# Side-chain replacements in a nanobody against an ANTAR domain-containing protein

Target, the ANTAR domain-containing protein of Roseateles chitinivorans, or possibly one domain of it: MAPTLLQALTTWQEAESHAHRLSLELSAAVAQLDRPKAERMARELQDARNYSAEMLRTTLELLASPEGK

Starting nanobody (VHH): DVQLVESGGGLVQAGGSLRVSCAASGRTFNINIMGWFRQAPGKEREFVAAIPVRSGGTYYADSVKGRFTISRDSAKNTVYLQMNSLKPEDTAVYYCAALGLARDDSTGELVAIYYWGQGTQVTVSS

Predicted complex (target, then binder):
Amino acid sequence: MAPTLLQALTTWQEAESHAHRLSLELSAAVAQLDRPKAERMARELQDARNYSAEMLRTTLELLASPEGK
Amino acid sequence: DVQLVESGGGLVQAGGSLRVSCAASGRTFNINIMGWFRQAPGKEREFVAAIPVRSGGTYYADSVKGRFTISRDSAKNTVYLQMNSLKPEDTAVYYCAALGLARDDSTGELVAIYYWGQGTQVTVSS
Repeated sequence: MAPTLLQALTTWQEAESHAHRLSLELSAAVAQLDRPKAERMARELQDARNYSAEMLRTTLELLASPEGK
Repeated sequence: DVQLVESGGGLVQAGGSLRVSCAASGRTFNINIMGWFRQAPGKEREFVAAIPVRSGGTYYADSVKGRFTISRDSAKNTVYLQMNSLKPEDTAVYYCAALGLARDDSTGELVAIYYWGQGTQVTVSS
């Protein structure tokens, strides 16, 4: 089932919030000079940003659709 | 409510540049994403570029990547589309869009809200 605009936009916002939380954890790990944790957080953050970008693309494709005049 | 006003369209020769602007006014606090779409005669509206208002990302359609740049002036609630290396196939009406989430006061339910501008014509001659 294809997502609705609401579902896609909501999913994107949740993905952005998650990525933001990971970015704060990465910053903290860097500040603590905890290199293993910083590397782990950086990988998780990249994955979260990729997912967010995919959800945004889905949302924008739905908005572009001429679903009803 | 939100009003979107585009400006900056016009006629330009192939290879040239043009900058279009979209000013948002009204109750903009629920807007999460602003962007540009375009529609050429006889074609469906297509995505061009988008910028989330609270993050640093920018997103582009493959057909414009490397040639177009979207940017935002948060103090003025305005987004810009800088279009370089223009081609005749870029000829279209360019629409500004704004997209966000809001609560419906009567039901308490979360809803998607979106607004379109009236569009600005961009014509690229060969």

The site was a largely hydrophobic helical surface. With each chain numbered sequentially, the binder's CDR3 covered target Leu5, Leu6 and Leu9, CDR1 and CDR2 met target Trp12 and Leu56, and framework aromatics lay against target Leu60, Leu63 and Ala64.

All structures and outcomes here were computed predictions, not measurements, and real binding may differ. Each candidate carried replacements in the binder and was compared with the parent sequence, the best design up to that point.

## Serine 55 to glycine, alanine 112 to arginine

Binder Ser55 hydrogen-bonded to target Glu16, and binder Ala112 sat against target Leu5 and Leu6. For this binder, the two replacements were predicted to hinder binding severely. No reliable complex emerged. A long, charged arginine may have fitted poorly among leucines, though its effect was not isolated.

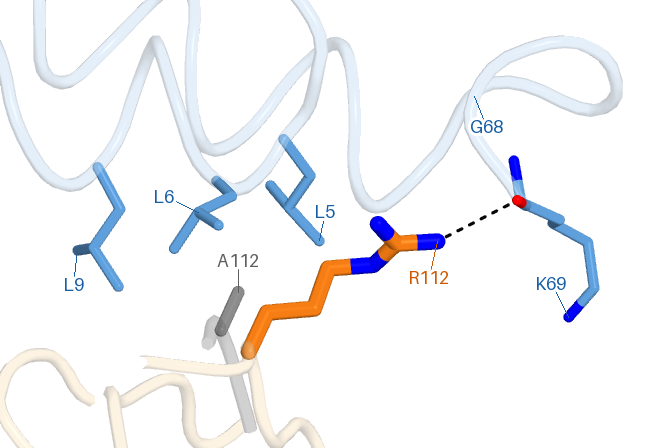
Alanine 112 to arginine (old side chain gray, new orange), with target Leu5, Leu6 and Leu9 in blue. The close-ups each come from a single predicted structure, whose polar contacts are dashed; the text goes by what most predictions agree on, which may be fewer bonds.

## Leucine 110 to asparagine

In CDR3, Leu110 rested on target Leu6. Asparagine likely made the modelled binder neither tighter nor looser than the parent sequence. It only grazed that leucine, suggesting that the original contact contributed little.

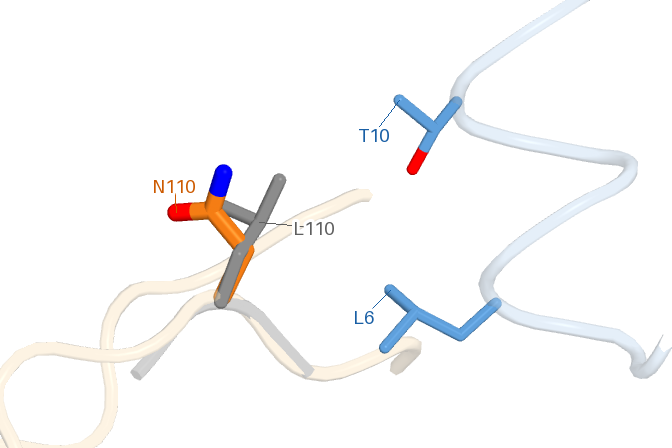
Leucine 110 to asparagine, beside target Leu6 and Thr10.

## Leucine 99 to isoleucine, tyrosine 114 to aspartate

Both CDR3 residues touched target Leu5 and Leu63, and Leu99 also reached target Leu9. For this pair, predicted binding was steady. Isoleucine kept the same partners, aspartate kept only target Leu63, and binder Leu101 gained target Thr10. A similar aliphatic side chain at 99 apparently preserved the packing.

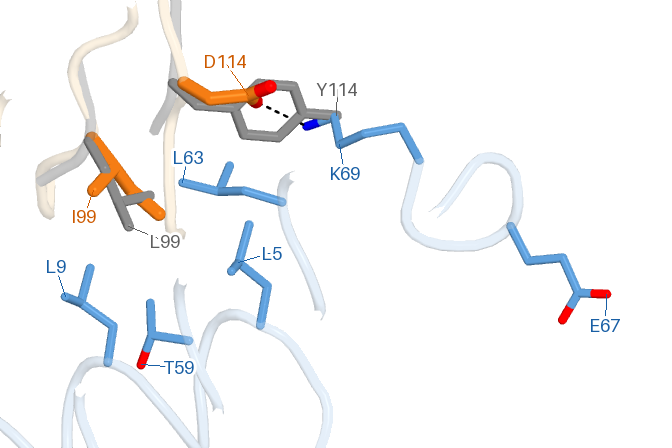
Leucine 99 to isoleucine and tyrosine 114 to aspartate, near target Leu5, Leu9 and Leu63.

## Leucine 99 to methionine, leucine 101 to methionine

Binder Leu99 bridged target Leu5, Leu9 and Leu63, while binder Leu101 met target Leu9 and Gln13. The prediction flagged this candidate as probably looser than the parent sequence. Met101 added target Leu6 and Thr10, but Met99 left target Leu5 and Leu9 to lie against Thr59 and Leu63. That loss may have outweighed the gain.

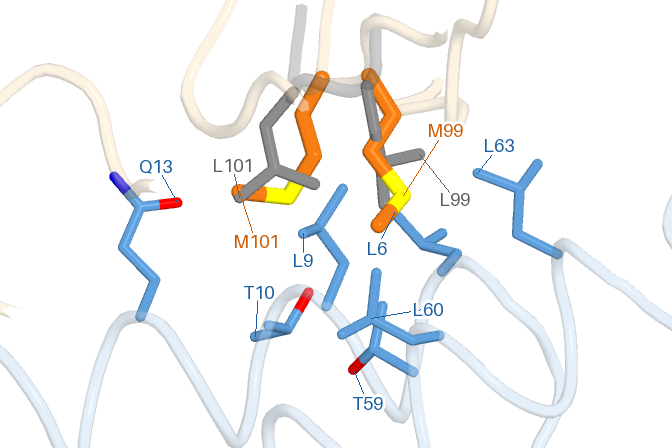
Leucines 99 and 101 to methionine, among target Leu6, Leu9, Thr59 and Leu63.

## Leucine 99 to phenylalanine, leucine 110 to serine

Binder Leu99 occupied the target's Leu5, Leu9 and Leu63 cluster, and binder Leu110 touched target Leu6. Predicted affinity was greatly diminished versus the parent sequence. The binder could not be placed with confidence. Since position 110 had tolerated a polar residue, the bulky ring at 99 was the likelier cause.

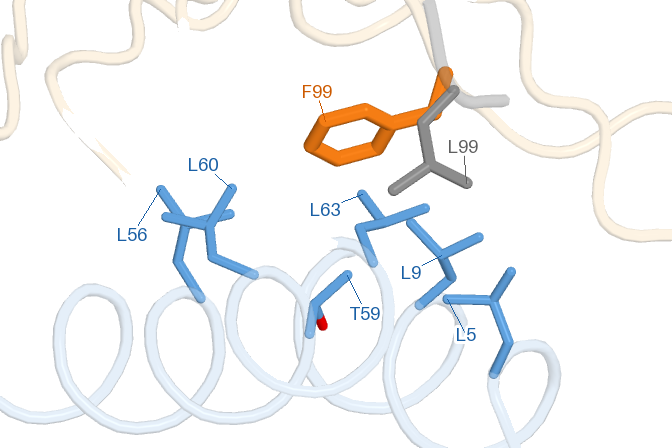
Leucine 99 to phenylalanine, with target Leu5, Leu9 and Leu63.

## Asparagine 32 to lysine, serine 55 to proline

CDR1's Asn32 lay on target Trp12, and CDR2's Ser55 bonded to target Glu16. Together the replacements were modelled as binding-neutral. Lysine brushed target Trp12 and Gln13, and proline held no lasting contact, while binder Phe37 gained target Leu60 and binder Leu101 gained target Thr10. The serine's hydrogen bond seemed dispensable.

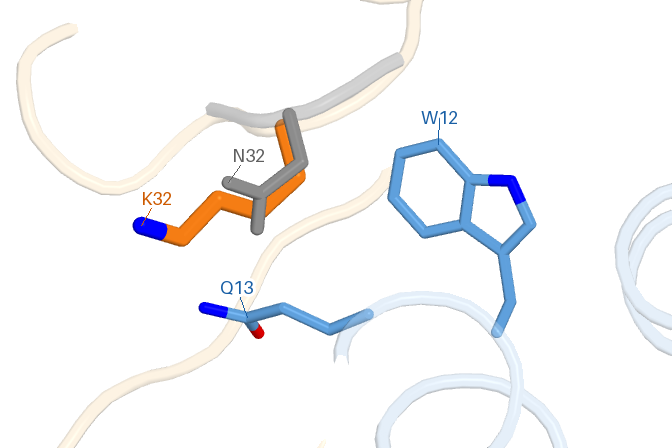
Asparagine 32 to lysine, beside target Trp12 and Gln13.

## Tyrosine 59 to proline, alanine 97 to glutamine

CDR2's Tyr59 covered target Ala53 and Leu56, and CDR3's Ala97 skimmed target Leu63. The pair was expected to make a looser binder than the parent sequence. Glutamine packed against target Leu63, but proline lost target Ala53. Proline may also have strained the binder's strand.

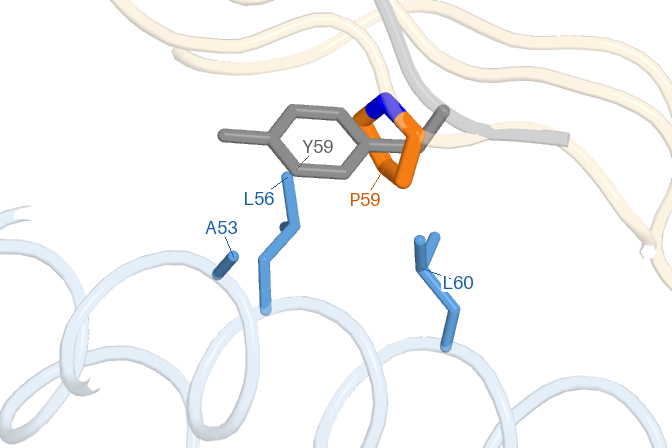
Tyrosine 59 to proline, with target Ala53, Leu56 and Leu60.

## Isoleucine 33 to serine, valine 111 to methionine

CDR1's Ile33 contacted target Trp12 and Leu56, whereas CDR3's Val111 scarcely reached target Leu6. For this candidate, computed binding was much lower. There was no dependable arrangement to inspect, but losing a hydrophobic side chain that spanned two target residues was a plausible cause.

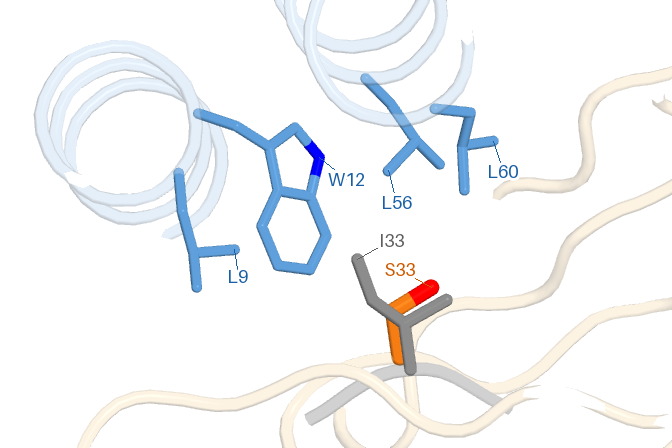
Isoleucine 33 to serine, near target Trp12 and Leu56.

## Asparagine 32 to leucine

Binder Asn32 held a polar amide against target Trp12. The prediction flagged leucine as probably tighter than the parent sequence. It packed on the same ring, and binder Leu101 picked up target Thr10. A nonpolar side chain presumably suited the indole better. This candidate became the parent sequence.

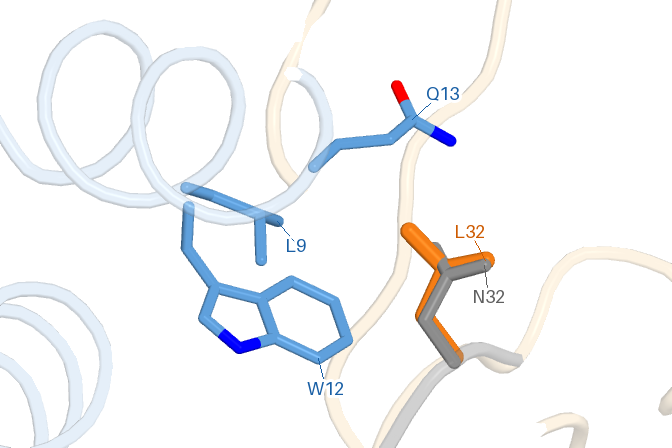
Asparagine 32 to leucine, with target Leu9, Trp12 and Gln13.

## Arginine 54 to alanine, leucine 99 to valine

CDR2's Arg54 had no persistent target partner, while binder Leu99 sat in the target's leucine cluster. Predicted affinity was retained from the parent sequence. Alanine also stayed clear of the target, and valine kept only target Leu63. The contacts did not explain why the shorter reach was tolerated.

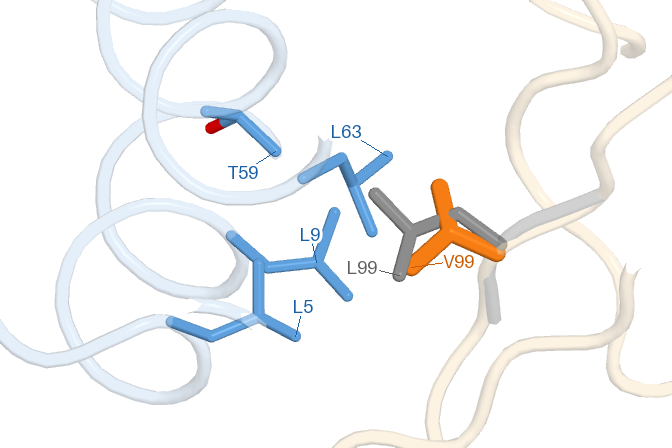
Leucine 99 to valine, near target Leu5, Leu9 and Leu63.

## Tyrosine 114 to isoleucine

Binder Tyr114 spanned target Leu5 and Leu63. For this binder, isoleucine was predicted to hinder binding. It lost target Leu5, and binder Leu99 lost target Leu63, although binder Arg45 gained a hydrogen bond to that residue's backbone. Aspartate had shed target Leu5 without evident cost, so the disturbed packing at 99 seemed the better explanation.

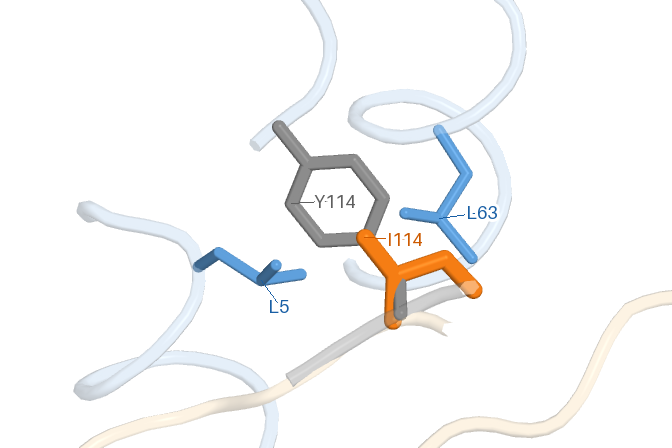
Tyrosine 114 to isoleucine, beside target Leu5 and Leu63.

## Alanine 50 to isoleucine, tyrosine 114 to phenylalanine

CDR2's Ala50 abutted target Leu60, and binder Tyr114 lay on target Leu5 and Leu63. The pair likely made the modelled binder far looser than the parent sequence. No convincing complex formed. Phenylalanine removed only a hydroxyl, so crowding at 50 was the stronger suspect.

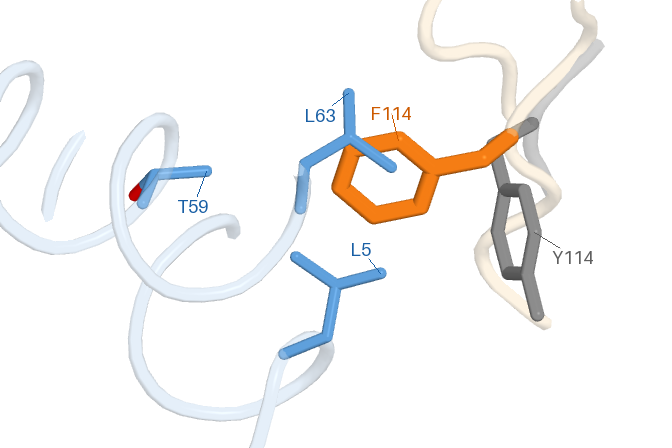
Tyrosine 114 to phenylalanine, overlaid on the parent sequence's pose, with target Leu5, Thr59 and Leu63.

## Leucine 101 to phenylalanine, tyrosine 114 to aspartate

Binder Leu101 now touched target Leu9 and Thr10, and binder Tyr114 still met target Leu5 and Leu63. For this pair, predicted binding was higher. Phe101 spread across target Leu6, Leu9, Thr10 and Gln13. Asp114 kept target Leu63 and formed a salt bridge with target Lys69, while binder Arg45 hydrogen-bonded to the backbone of target Ala64. Broader packing and charge pairing may both have contributed. Both replacements entered the parent sequence.

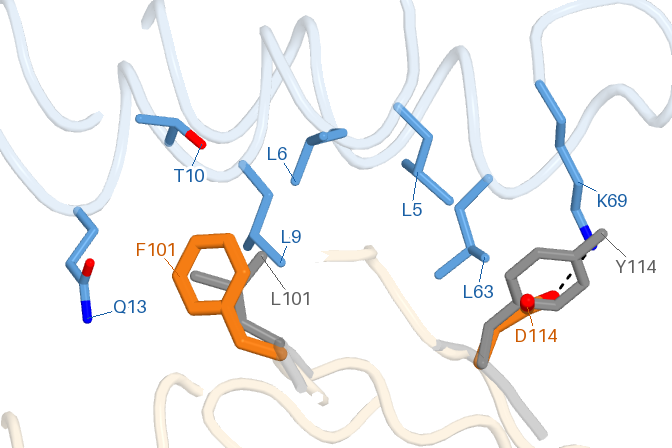
Leucine 101 to phenylalanine and tyrosine 114 to aspartate, with target Leu6, Leu9, Thr10, Gln13, Leu63 and Lys69.

## Alanine 50 to asparagine

The methyl group of binder Ala50 faced target Leu60. With asparagine, computed affinity was sharply diminished versus the parent sequence. The binder's placement became uncertain. The amide was probably too large or too polar for this hydrophobic spot.

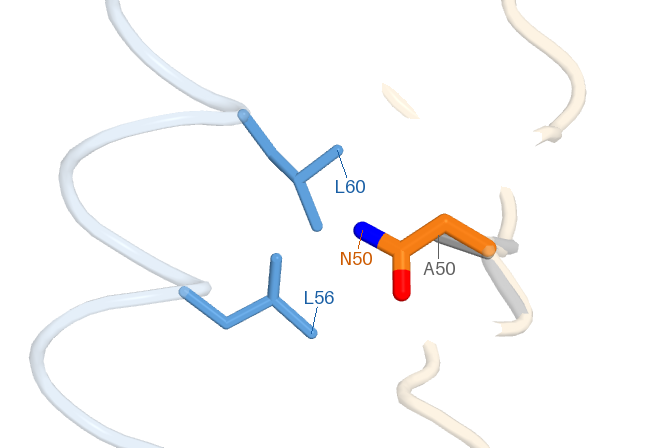
Alanine 50 to asparagine, overlaid on the parent sequence's pose, with target Leu56 and Leu60.

## Leucine 99 to tyrosine

Binder Leu99 nestled among target Leu5, Leu9 and Leu63. Tyrosine was predicted to hinder binding greatly. As with the phenylalanine candidate, no trustworthy complex resulted, suggesting that this cluster lacked room for an aromatic ring.

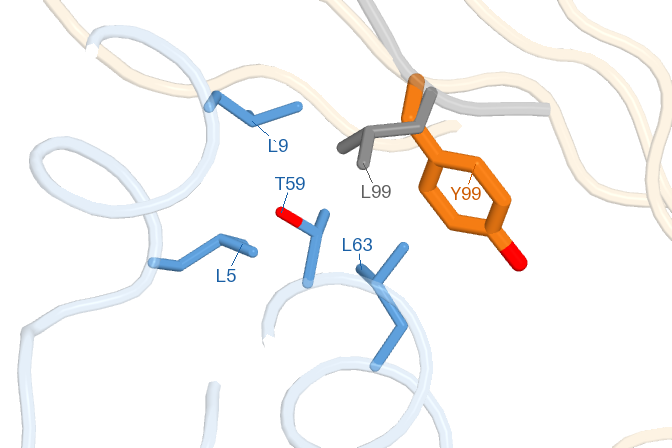
Leucine 99 to tyrosine, among target Leu5, Leu9, Thr59 and Leu63.

## Leucine 110 to methionine, alanine 112 to valine

Both CDR3 residues touched target Leu6, and Ala112 also met target Leu5. The replacements were expected to make the binder looser than the parent sequence. Valine added target Leu9 and binder Phe37 gained target Leu60, but methionine only brushed target Leu6 and binder Leu99 lost target Leu5. Valine may have crowded that binder leucine aside.

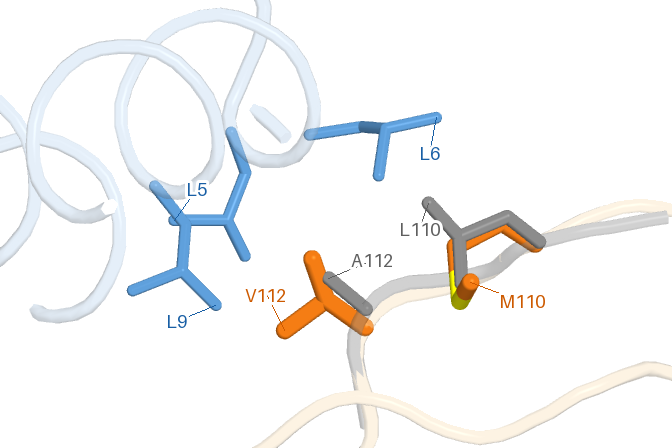
Alanine 112 to valine and leucine 110 to methionine, with target Leu5, Leu6 and Leu9.

## Glycine 57 to serine, tyrosine 59 to glutamate

In CDR2, Gly57 made no consistent contact, and Tyr59 lay on target Ala53 and Leu56. For this pair, modelled binding was higher. Glutamate preserved that packing and added a salt bridge to target Arg57, while serine grazed target Leu56. Binder Phe37 gained target Leu60, and binder Arg45 bonded to the backbone of target Leu63. The salt bridge plausibly helped, despite binder Lys65 bringing a like charge near target Arg57. Both replacements were carried forward.

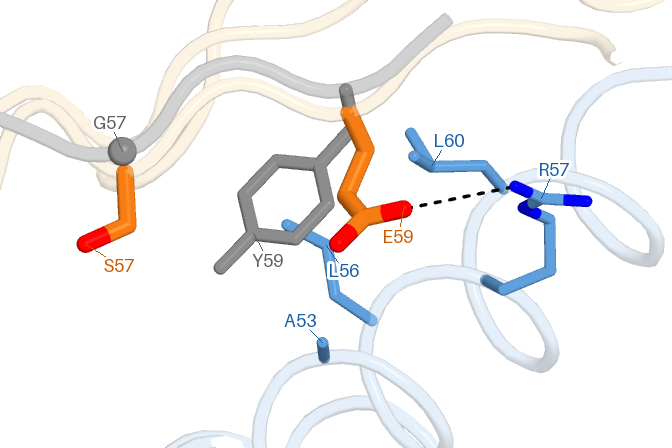
Tyrosine 59 to glutamate and glycine 57 to serine, with target Ala53, Leu56 and Arg57.

## Alanine 50 to leucine, phenylalanine 101 to asparagine

Binder Ala50 met target Leu60, and binder Phe101 covered target Leu6, Leu9, Thr10 and Gln13. The prediction flagged this candidate as probably far looser than the parent sequence. Leucine added target Leu56, but asparagine offered only a hydrogen bond to target Gln13. Binder Leu32, Phe37 and Arg45 lost target Trp12, Leu60 and Ala64, respectively. Bulk at 50 may have wedged the surfaces apart, compounding the loss of the ring.

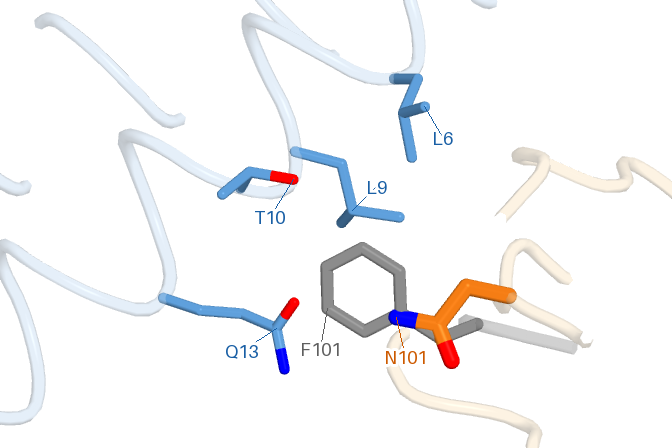
Phenylalanine 101 to asparagine, with target Leu6, Leu9, Thr10 and Gln13.

## Valine 111 to leucine

Binder Val111 made only glancing contact with target Leu6. With leucine, predicted affinity was retained from the parent sequence. The contact remained marginal, consistent with a position at the interface's edge.

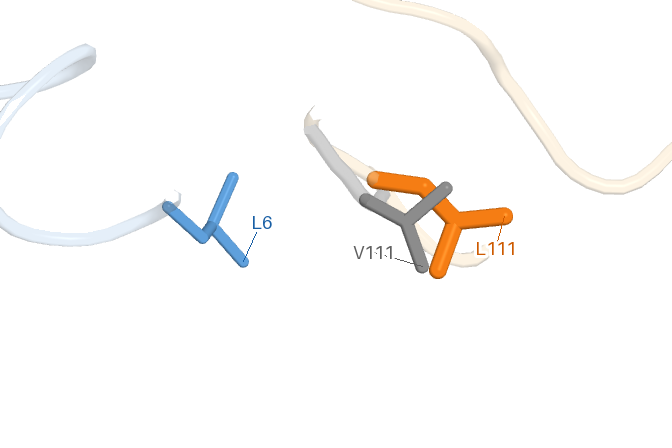
Valine 111 to leucine, beside target Leu6.

## The resulting design and the target's preferences

Best design overall: DVQLVESGGGLVQAGGSLRVSCAASGRTFNILIMGWFRQAPGKEREFVAAIPVRSGSTEYADSVKGRFTISRDSAKNTVYLQMNSLKPEDTAVYYCAALGFARDDSTGELVAIDYWGQGTQVTVSS

It carried asparagine 32 to leucine, glycine 57 to serine, tyrosine 59 to glutamate, leucine 101 to phenylalanine and tyrosine 114 to aspartate. It was predicted to bind far better than the starting nanobody, with a confidently modelled interface.

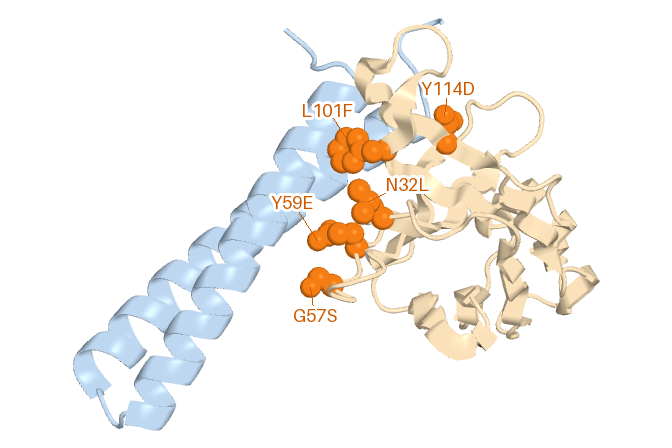
The final complex, with the target pale blue, the binder pale orange and the replaced side chains as orange spheres.

The predictions favored a closely fitted hydrophobic center. Binder Leu32 and Ile33 lay on target Trp12, a branched aliphatic residue at binder 99 faced the leucine cluster, and binder Phe101 covered the target helix around Leu9. Framework Phe37, Phe47 and Trp116, never varied, packed around target Leu60 and Leu63.

At the rim, the favored designs had acidic residues at binder 59 and 114, toward target Arg57 and Lys69. Neither was tested alone, and only the salt bridge to target Arg57 appeared in the final interface. Binder 110 and 111 each tolerated a single replacement without predicted gain.

The predictions also favored keeping alanine at binder 50 and, less certainly, at 112. They disfavored aromatics at 99 and isoleucine at 114 and, from paired replacements only, methionine at 99, proline at 59 and polar residues at 33 or 101. Added contacts tended not to help when they displaced existing hydrophobic packing.